Mutating an antibody Fv against a bacterial TUDOR domain protein

The target is the bacterial hypervirulence associated protein TUDOR domain-containing protein.

Target sequence: MNQYVEWNYGGGTAKGQIKESYKEKVTKTIKGNDVTRNASDDEPAYYIEQEDGDHVLKSESELKDA

Starting Fv, heavy chain (HC) and light chain (LC), each numbered sequentially: VH: QVQLVQSGAEVKKPGSSVKVSCKASGGTFSKYYISWVRQAPGQGLEWMGGIFPIRGITNYAQKFQGRVTITADESTSTAYMELSSLRSEDTAVYYCARWSPEIDSEIFWGQGTLVTVSS VL: DIQMTQSPSSLSASVGDRVTITCRASQSTYSSVNWYQQKPGKAPKLLIYAADNLKSGVPSRFSGSGSGTDFTLTISSLQPEDFATYYCQQAFNGTTTFGQGTKVEIK

Backbone model:
């Protein structure tokens, strides 16, 4: 659960630490915006904390071990 | 709301250079990635490269490596793309776009800058 | 770099038709696919993020699916305002690739 991961966004990369996991559809409000992932047992979603304290929601297939 | 405002259209001769600006109004470039994407008349979208301004990290599409330079000035929230050794096939609309690492739907595009290269 | 191949390059359809556009990546990545709509003279507009998530404000007739290397955009009942060019896009390891586009025209 405290694993460090990387993800791509538009040509950039970012990284953070997994804090929560989900195996069903999940929506988080991030900086006033709803962000959703359609999680399942085969495709979990993770709530991730960046070094600056900001959060992101990503599916397992979007992540690489850092 | 964040708007990306690009510099105006340009007409250039082959062999010259062009530098297009992209200014964020109502926002900042801090944690965001700034991409440059062009579109020749009647053609698809073509990524040229981008910059992560806070770390000064640039990435270029292999096709443009050596001809494109992307920079940013965080104090003015402005990114720049310079394309050198212009050819007629570089005639295109050039877009900048800002990408969020956290919010997938938060992608802001500039209005586009037409660059015409004619001999 | 990843290659993104869209099919078809163009199609003609009538209002009310179901439209399916596919996008194939040259390799599986730890990334996902966005879908964009573009009308002449305008910047691209995001429709779908992370393969299957509809951007807020986009009509529910648009949907996305897929994983790995194969992705699909579906318009369940084509409307007059949907005649446009559609692009898939994927980011990987400091690069971005767009599909070549699919032009959807009135039949």
């Amino acid at each position: 659960m405290n694993q460090y991961v990387e993800w791509n966004y538009g040509g950039g990369t970012a990284k953070g630490q997994i804090k929560e996991s989900y195996k069903e559809k999940v929506t988080k409000t991030i900086k006033g915006n709803d962000v959703t992932r359609n999680a399942s047992d085969d495709e979990p979603a993770y709530y991730i904390e960046q070094e600056d304290g900001d959060h992101v929601l990503k599916s397992e297939s979007e992540l690489k071990d850092a | 709301q964040v708007q990306l405002v690009q510099s105006g259209a340009e007409v250039k001769k082959p062999g010259s250079s062009v530098k297009v600006s992209c200014k964020a109004s109502g926002g900042t470039f801090s944690k965001y990635y700034i991409s440059w994407v062009r579109q020749a008349p009647g053609q698809g979208l073509e990524w040229m490269g981008g910059i992560f301004p806070i770390r000064g990290i640039t990435n270029y599409a292999q096709k443009f490596q050596g001809r494109v330079t992307i920079t940013a000035d965080e104090s003015t929230s402005t990114a720049y793309m310079e394309l050198s050794s212009l050819r007629s096939e570089d005639t295109a609309v050039y877009y900048c776009a800002r990408w969020s690492p956290e919010i997938d739907s938060e992608i802001f595009w500039g209005q586009g800058t037409l660059v015409t290269v004619s001999s | 770099d990843i290659q993104m191949t869209q099919s078809p390059s163009s199609l003609s359809a009538s209002v009310g038709d179901r439209v399916t556009i596919t996008c194939r990546a040259s390799q599986s990545t730890y990334s996902s696919v966005n879908w964009y709509q573009q009308k002449p003279g305008k910047a691209p507009k995001l429709l779908i993020y992370a393969a299957d998530n509809l951007k807020s404000g986009v009509p529910s007739r648009f949907s996305g699916s897929g994983s790995g290397t194969d992705f699909t955009l579906t318009i369940s009942s084509l409307q007059p305002e949907d005649f446009a060019t559609y692009y898939c896009q994927q980011a990987f390891n400091g690069t971005t690739t767009f599909g070549q586009g699919t032009k959807v025209e009135i039949k």

Every structure and effect described here is computed, and none has been confirmed by experiment.

The first trial changes LC Tyr30, which packs on target Leu63 and Lys64, to Gly. This likely favors complex formation, and the variant becomes the running best. The glycine only grazes target Ser61, but neighboring LC Ser31 adds a side-chain hydrogen bond to that residue. Removing the ring may let the loop settle more comfortably.

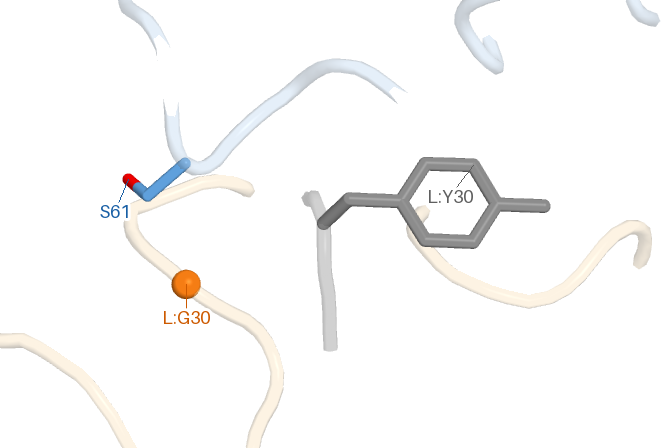
LC Tyr30 (gray, old binder laid onto the new pose) to Gly (orange), beside target Ser61 (blue). The close-ups each come from a single predicted structure, whose polar contacts are dashed; some don't hold up in repeat predictions, and the text doesn't count them.

Trial 2 combines HC Tyr33 to Asn, HC Pro101 to Leu, HC Ile103 to Leu and LC Ser32 to Tyr. The original residues respectively meet target Tyr9 through Gly12; Trp7 and Tyr9; Ile30, Lys31 and Asn33; and, faintly, Ser61 and Glu62. The variant shows a large predicted affinity loss. No reliable pose emerges, so contacts cannot explain the result.

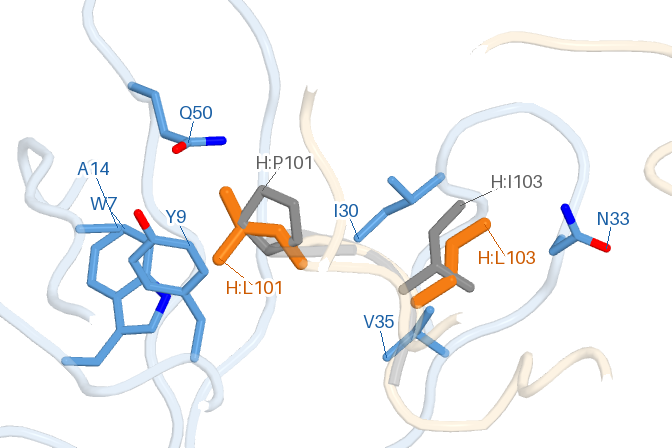
HC Pro101 to Leu and HC Ile103 to Leu, with target Trp7, Tyr9, Ile30 and Asn33.

Trial 3 pairs HC Ile103 to Val with LC Phe92 to Tyr. The isoleucine lies against target Ile30, Lys31 and Asn33, and the phenylalanine against target Lys64. Predicted binding is on par with that of the running best, which stays unchanged. Valine gives up only the Lys31 contact and tyrosine keeps the hold on Lys64, so both appear conservative.

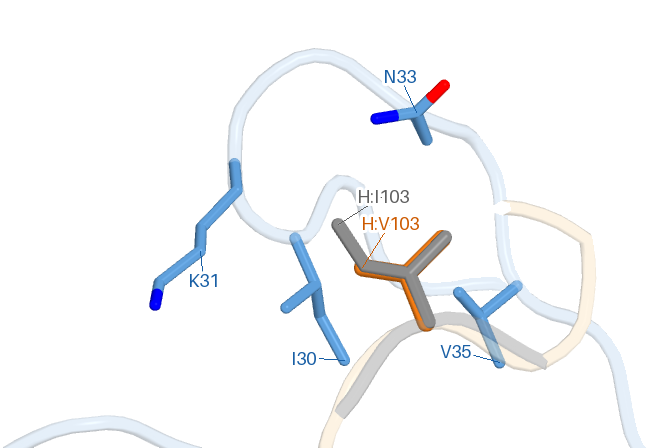
HC Ile103 to Val, with target Ile30, Lys31, Asn33 and Val35.

Trial 4 makes HC Trp99 to Asp, LC Ser31 to Arg, LC Asn53 to Ile and LC Phe92 to Gly. The old residues respectively touch target Tyr9 and Gly10, Ser61, Asn38, and Lys64. The binder is predicted to hold the target more loosely than the running best does. Isoleucine packs along target Thr36 to Asn38, but aspartate finds no steady partner, and arginine and glycine hardly reach the target. The lost contacts may together outweigh the new packing.

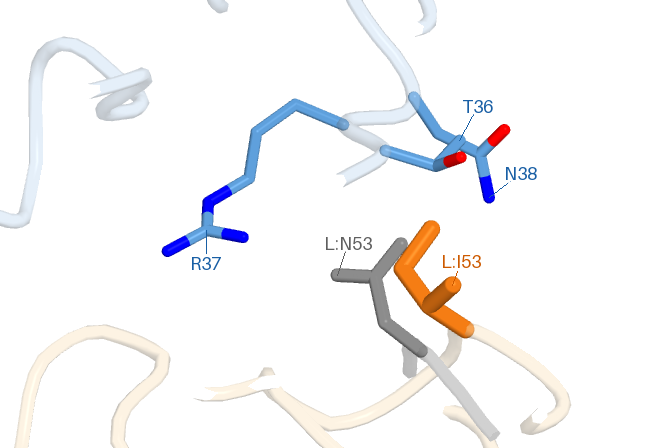
LC Asn53 to Ile, with target Thr36, Arg37 and Asn38.

Trial 5 is HC Pro101 to Met. The proline packs on target Tyr9, and its backbone hydrogen-bonds to target Trp7. The mutation likely disfavors complex formation. Methionine keeps the packing but loses the bond. Proline restricts backbone rotation, so its ring may help shape this loop, CDR-H3.

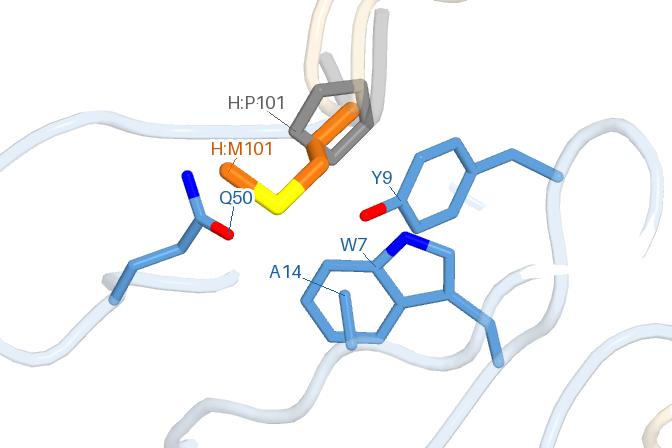
HC Pro101 to Met, with target Trp7, Tyr9 and Gln50.

Trial 6 changes HC Phe52, which only brushes target Tyr9, to Ala. The prediction is affinity parity, and the mutation is not kept. Alanine makes equally faint contact with target Gly12, suggesting that the ring contributes little at this stage.

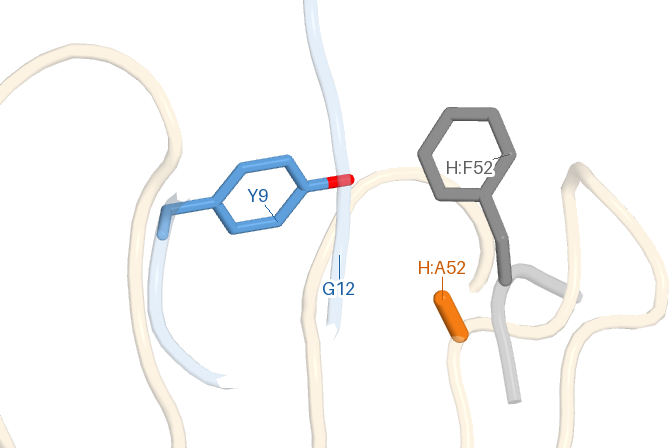
HC Phe52 to Ala, with target Tyr9 and Gly12.

Trial 7 is LC Tyr49 to Asn. This framework tyrosine hydrogen-bonds to the backbone of target Thr36 and packs on target Arg37. Modelled binding is much weaker than that of the running best. Asparagine scarcely meets Arg37 and loses the bond, and LC Asn53 releases target Asn38. Although polar, the new side chain is probably too short.

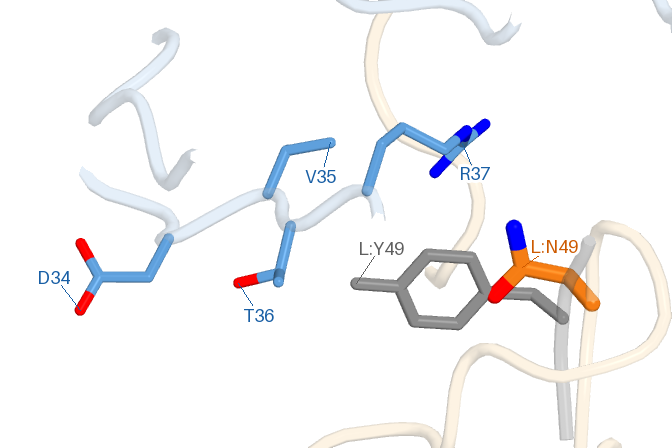
LC Tyr49 to Asn, with target Thr36 and Arg37.

Trial 8 joins HC Pro101 to Ser with LC Asn93 to Arg. The proline contacts target Trp7 and Tyr9, while the asparagine hydrogen-bonds to target Lys64. The binder is expected to grip more loosely than the running best. Serine preserves both contacts and adds a hydrogen bond to target Gln50, while arginine trades Lys64 for a backbone bond to target Asn8. Either that trade or a more flexible CDR-H3 could be responsible.

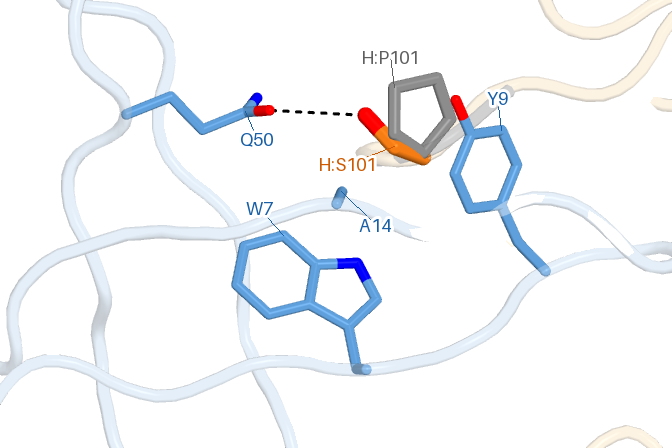
HC Pro101 to Ser, with target Trp7, Tyr9 and Gln50.

Trial 9 tests HC Pro101 to Leu alone, again replacing the residue that meets target Trp7 and Tyr9. This likely disfavors complex formation. Leucine packs on Tyr9, but the Trp7 bond disappears and HC Trp99 leaves Tyr9. As with methionine, hydrophobic bulk seems a poor substitute for proline's shape.

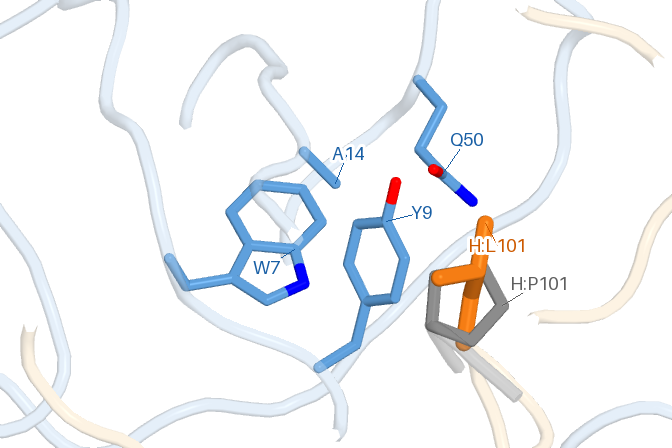
HC Pro101 to Leu, with target Trp7, Tyr9 and Ala14.

Trial 10 combines HC Ile103 to Leu, at the contact with target Ile30, Lys31 and Asn33, and LC Tyr49 to Phe, at the contact with target Thr36 and Arg37. The result is a predicted affinity loss. Leucine keeps the same partners that valine did. Phenylalanine, lacking a hydroxyl, loses the Thr36 bond and most of the Arg37 contact. That makes it the likelier cause, though the trial does not isolate it.

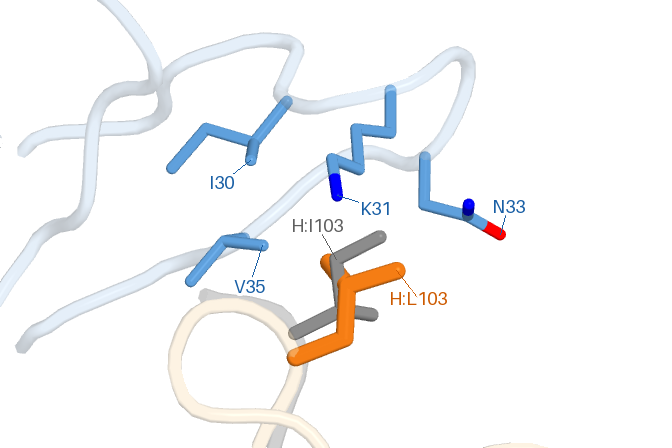
HC Ile103 to Leu, with target Ile30, Lys31, Asn33 and Val35.

Trial 11 makes HC Pro101 to Trp and LC Thr96 to Ser. The proline sits by target Trp7 and Tyr9, and the threonine packs on target Gly10 and Gly11. Computed binding is far weaker than that of the running best. Tryptophan stays on Tyr9, but its backbone bonds to target Lys58 instead of Trp7. Serine has no lasting contact, and HC Tyr33 loses most of its packing. Together, the mutations seem to unseat the target's glycine-rich turn.

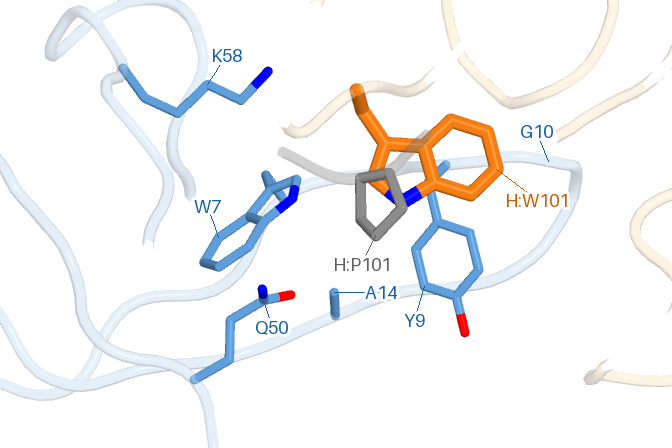
HC Pro101 to Trp, with target Trp7, Tyr9, Gly10 and Lys58.

Trial 12 pairs HC Asp104 to Tyr with LC Asp52 to Ser. HC Asp104 forms salt bridges with target Arg37 and Lys58, and LC Asp52 packs on and hydrogen-bonds to target Asn38. The binder is predicted to hold on far more loosely than the running best. Tyrosine finds no stable contact, and serine barely reaches Asn38. Leaving the basic residues without their acidic partner is probably costly, although both mutations may contribute.

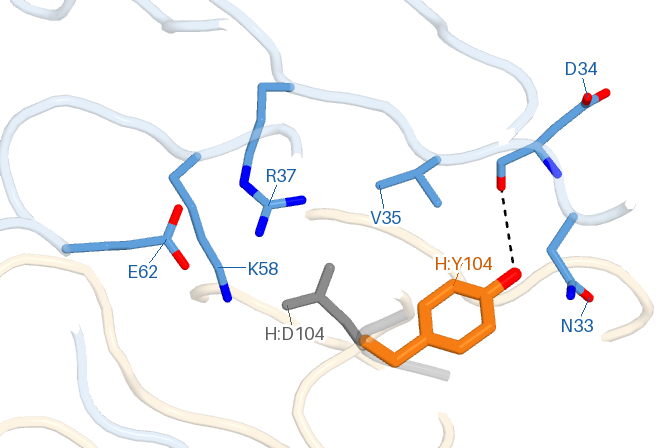
HC Asp104 to Tyr, with target Arg37, Lys58 and Glu62.

Trial 13 makes HC Glu102 to Leu and LC Ser31 to Lys. The glutamate forms a salt bridge with target Lys31 and hydrogen-bonds to target Gln50, but lies near the like charge of target Asp54. The serine hydrogen-bonds to target Ser61. The pair likely favors complex formation, and both enter the running best. Leucine packs on target Lys31 and Asp54 without repulsion. The new lysine keeps the backbone bond to Ser61 and packs on acidic target Glu43. A better charge match at either site could explain the gain.

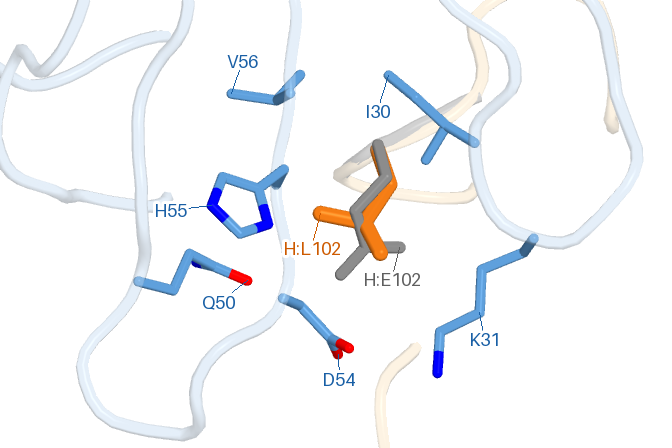
HC Glu102 to Leu, with target Ile30, Lys31, Gln50 and Asp54.

Trial 14 is LC Tyr49 to Val, replacing the partner of target Thr36 and Arg37. Predicted affinity falls sharply. Valine cannot supply the hydrogen bond and only skims Arg37. With the asparagine and phenylalanine variants, this suggests that the site needs both tyrosine's reach and its hydroxyl.

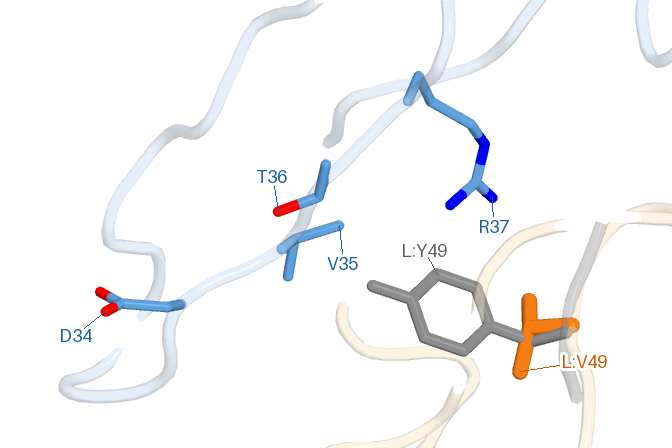
LC Tyr49 to Val, with target Thr36 and Arg37.

Trial 15 changes LC Phe92, which packs on target Lys64 and bonds to it through the backbone, to Trp. Modelled binding is weaker than that of the running best. Tryptophan retains both interactions and adds packing on target Glu62, so the contacts do not account for the loss.

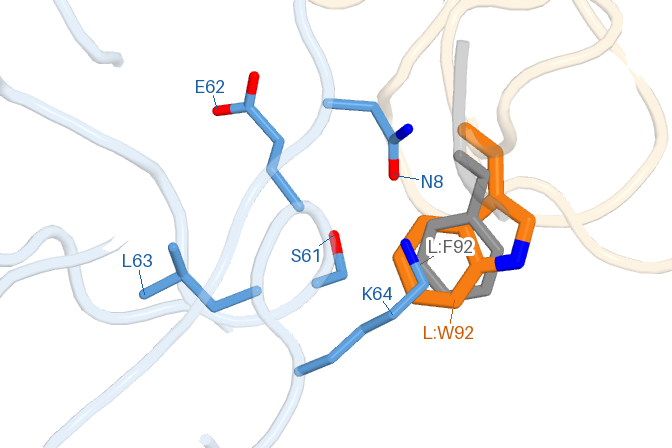
LC Phe92 to Trp, with target Glu62 and Lys64.

Trial 16 combines HC Arg55 to Tyr, HC Trp99 to Thr, LC Asn53 to Val and LC Asn93 to Gly. The arginine has no steady contact, and the tryptophan packs on target Tyr9 and Gly10. LC Asn53 hydrogen-bonds to target Asn38, and LC Asn93 grazes target Asn8 and Lys64. The binder is predicted to hold on more tightly than the running best, and all four are kept.

Threonine hydrogen-bonds to target Tyr9 through both backbone and side chain, and valine packs on target Thr36, while the new tyrosine and glycine make little or no contact. HC Phe52 now packs on Tyr9, and HC Ile57 and HC Asn59 on target Gly11, although HC Lys31 loses its salt bridges to target Asp52 and Asp54. A snugger fit around the turn may be the reason, but no single mutation can be credited.

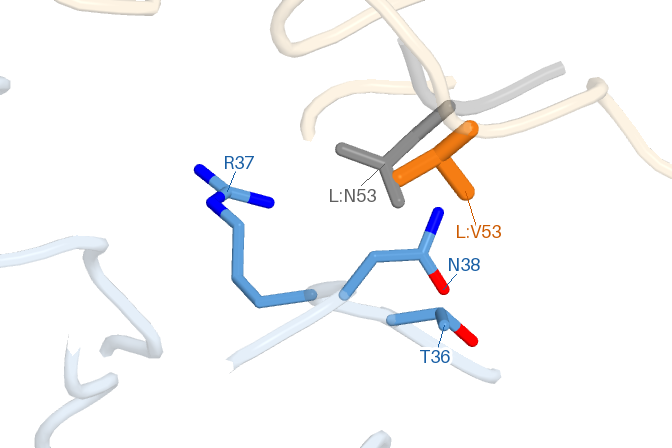
LC Asn53 to Val, with target Thr36, Arg37 and Asn38.

This variant is the overall best, combining the mutations of trials 1, 13 and 16. Its interface is confidently modelled, and its predicted binding is far stronger than that of the starting Fv.

Final sequence: VH: QVQLVQSGAEVKKPGSSVKVSCKASGGTFSKYYISWVRQAPGQGLEWMGGIFPIYGITNYAQKFQGRVTITADESTSTAYMELSSLRSEDTAVYYCARTSPLIDSEIFWGQGTLVTVSS VL: DIQMTQSPSSLSASVGDRVTITCRASQSTGKSVNWYQQKPGKAPKLLIYAADVLKSGVPSRFSGSGSGTDFTLTISSLQPEDFATYYCQQAFGGTTTFGQGTKVEIK

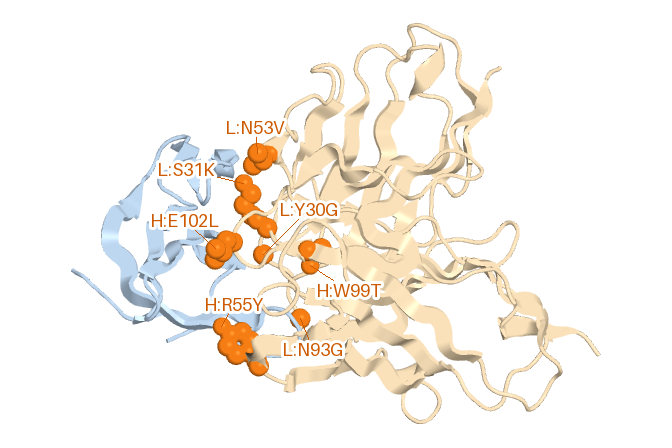
The final complex, with the target pale blue, the binder pale orange and side chains that differ from the start as orange spheres.

The predictions favor a binder that surrounds target Tyr9 to Gly11, with an aromatic ring at HC Tyr33, proline at HC 101 and, in the best combination, a small hydrogen-bonding threonine at HC 99. Near target Ile30, they favor aliphatic side chains such as HC Leu102 and HC Ile103. Along target Thr36 to Asn38, they favor the hydroxyl-bearing ring of LC Tyr49, the negative charge of HC Asp104 and hydrogen bonding from LC Asp52. Near target Ser61 and Glu43, they favor glycine at LC 30 and accommodate lysine at LC 31.

They disfavor replacing LC Tyr49 or HC Pro101, enlarging LC Phe92 to Trp, and removing HC Asp104 and LC Asp52 together. An acid at HC 102, beside target Asp54, may also be best avoided.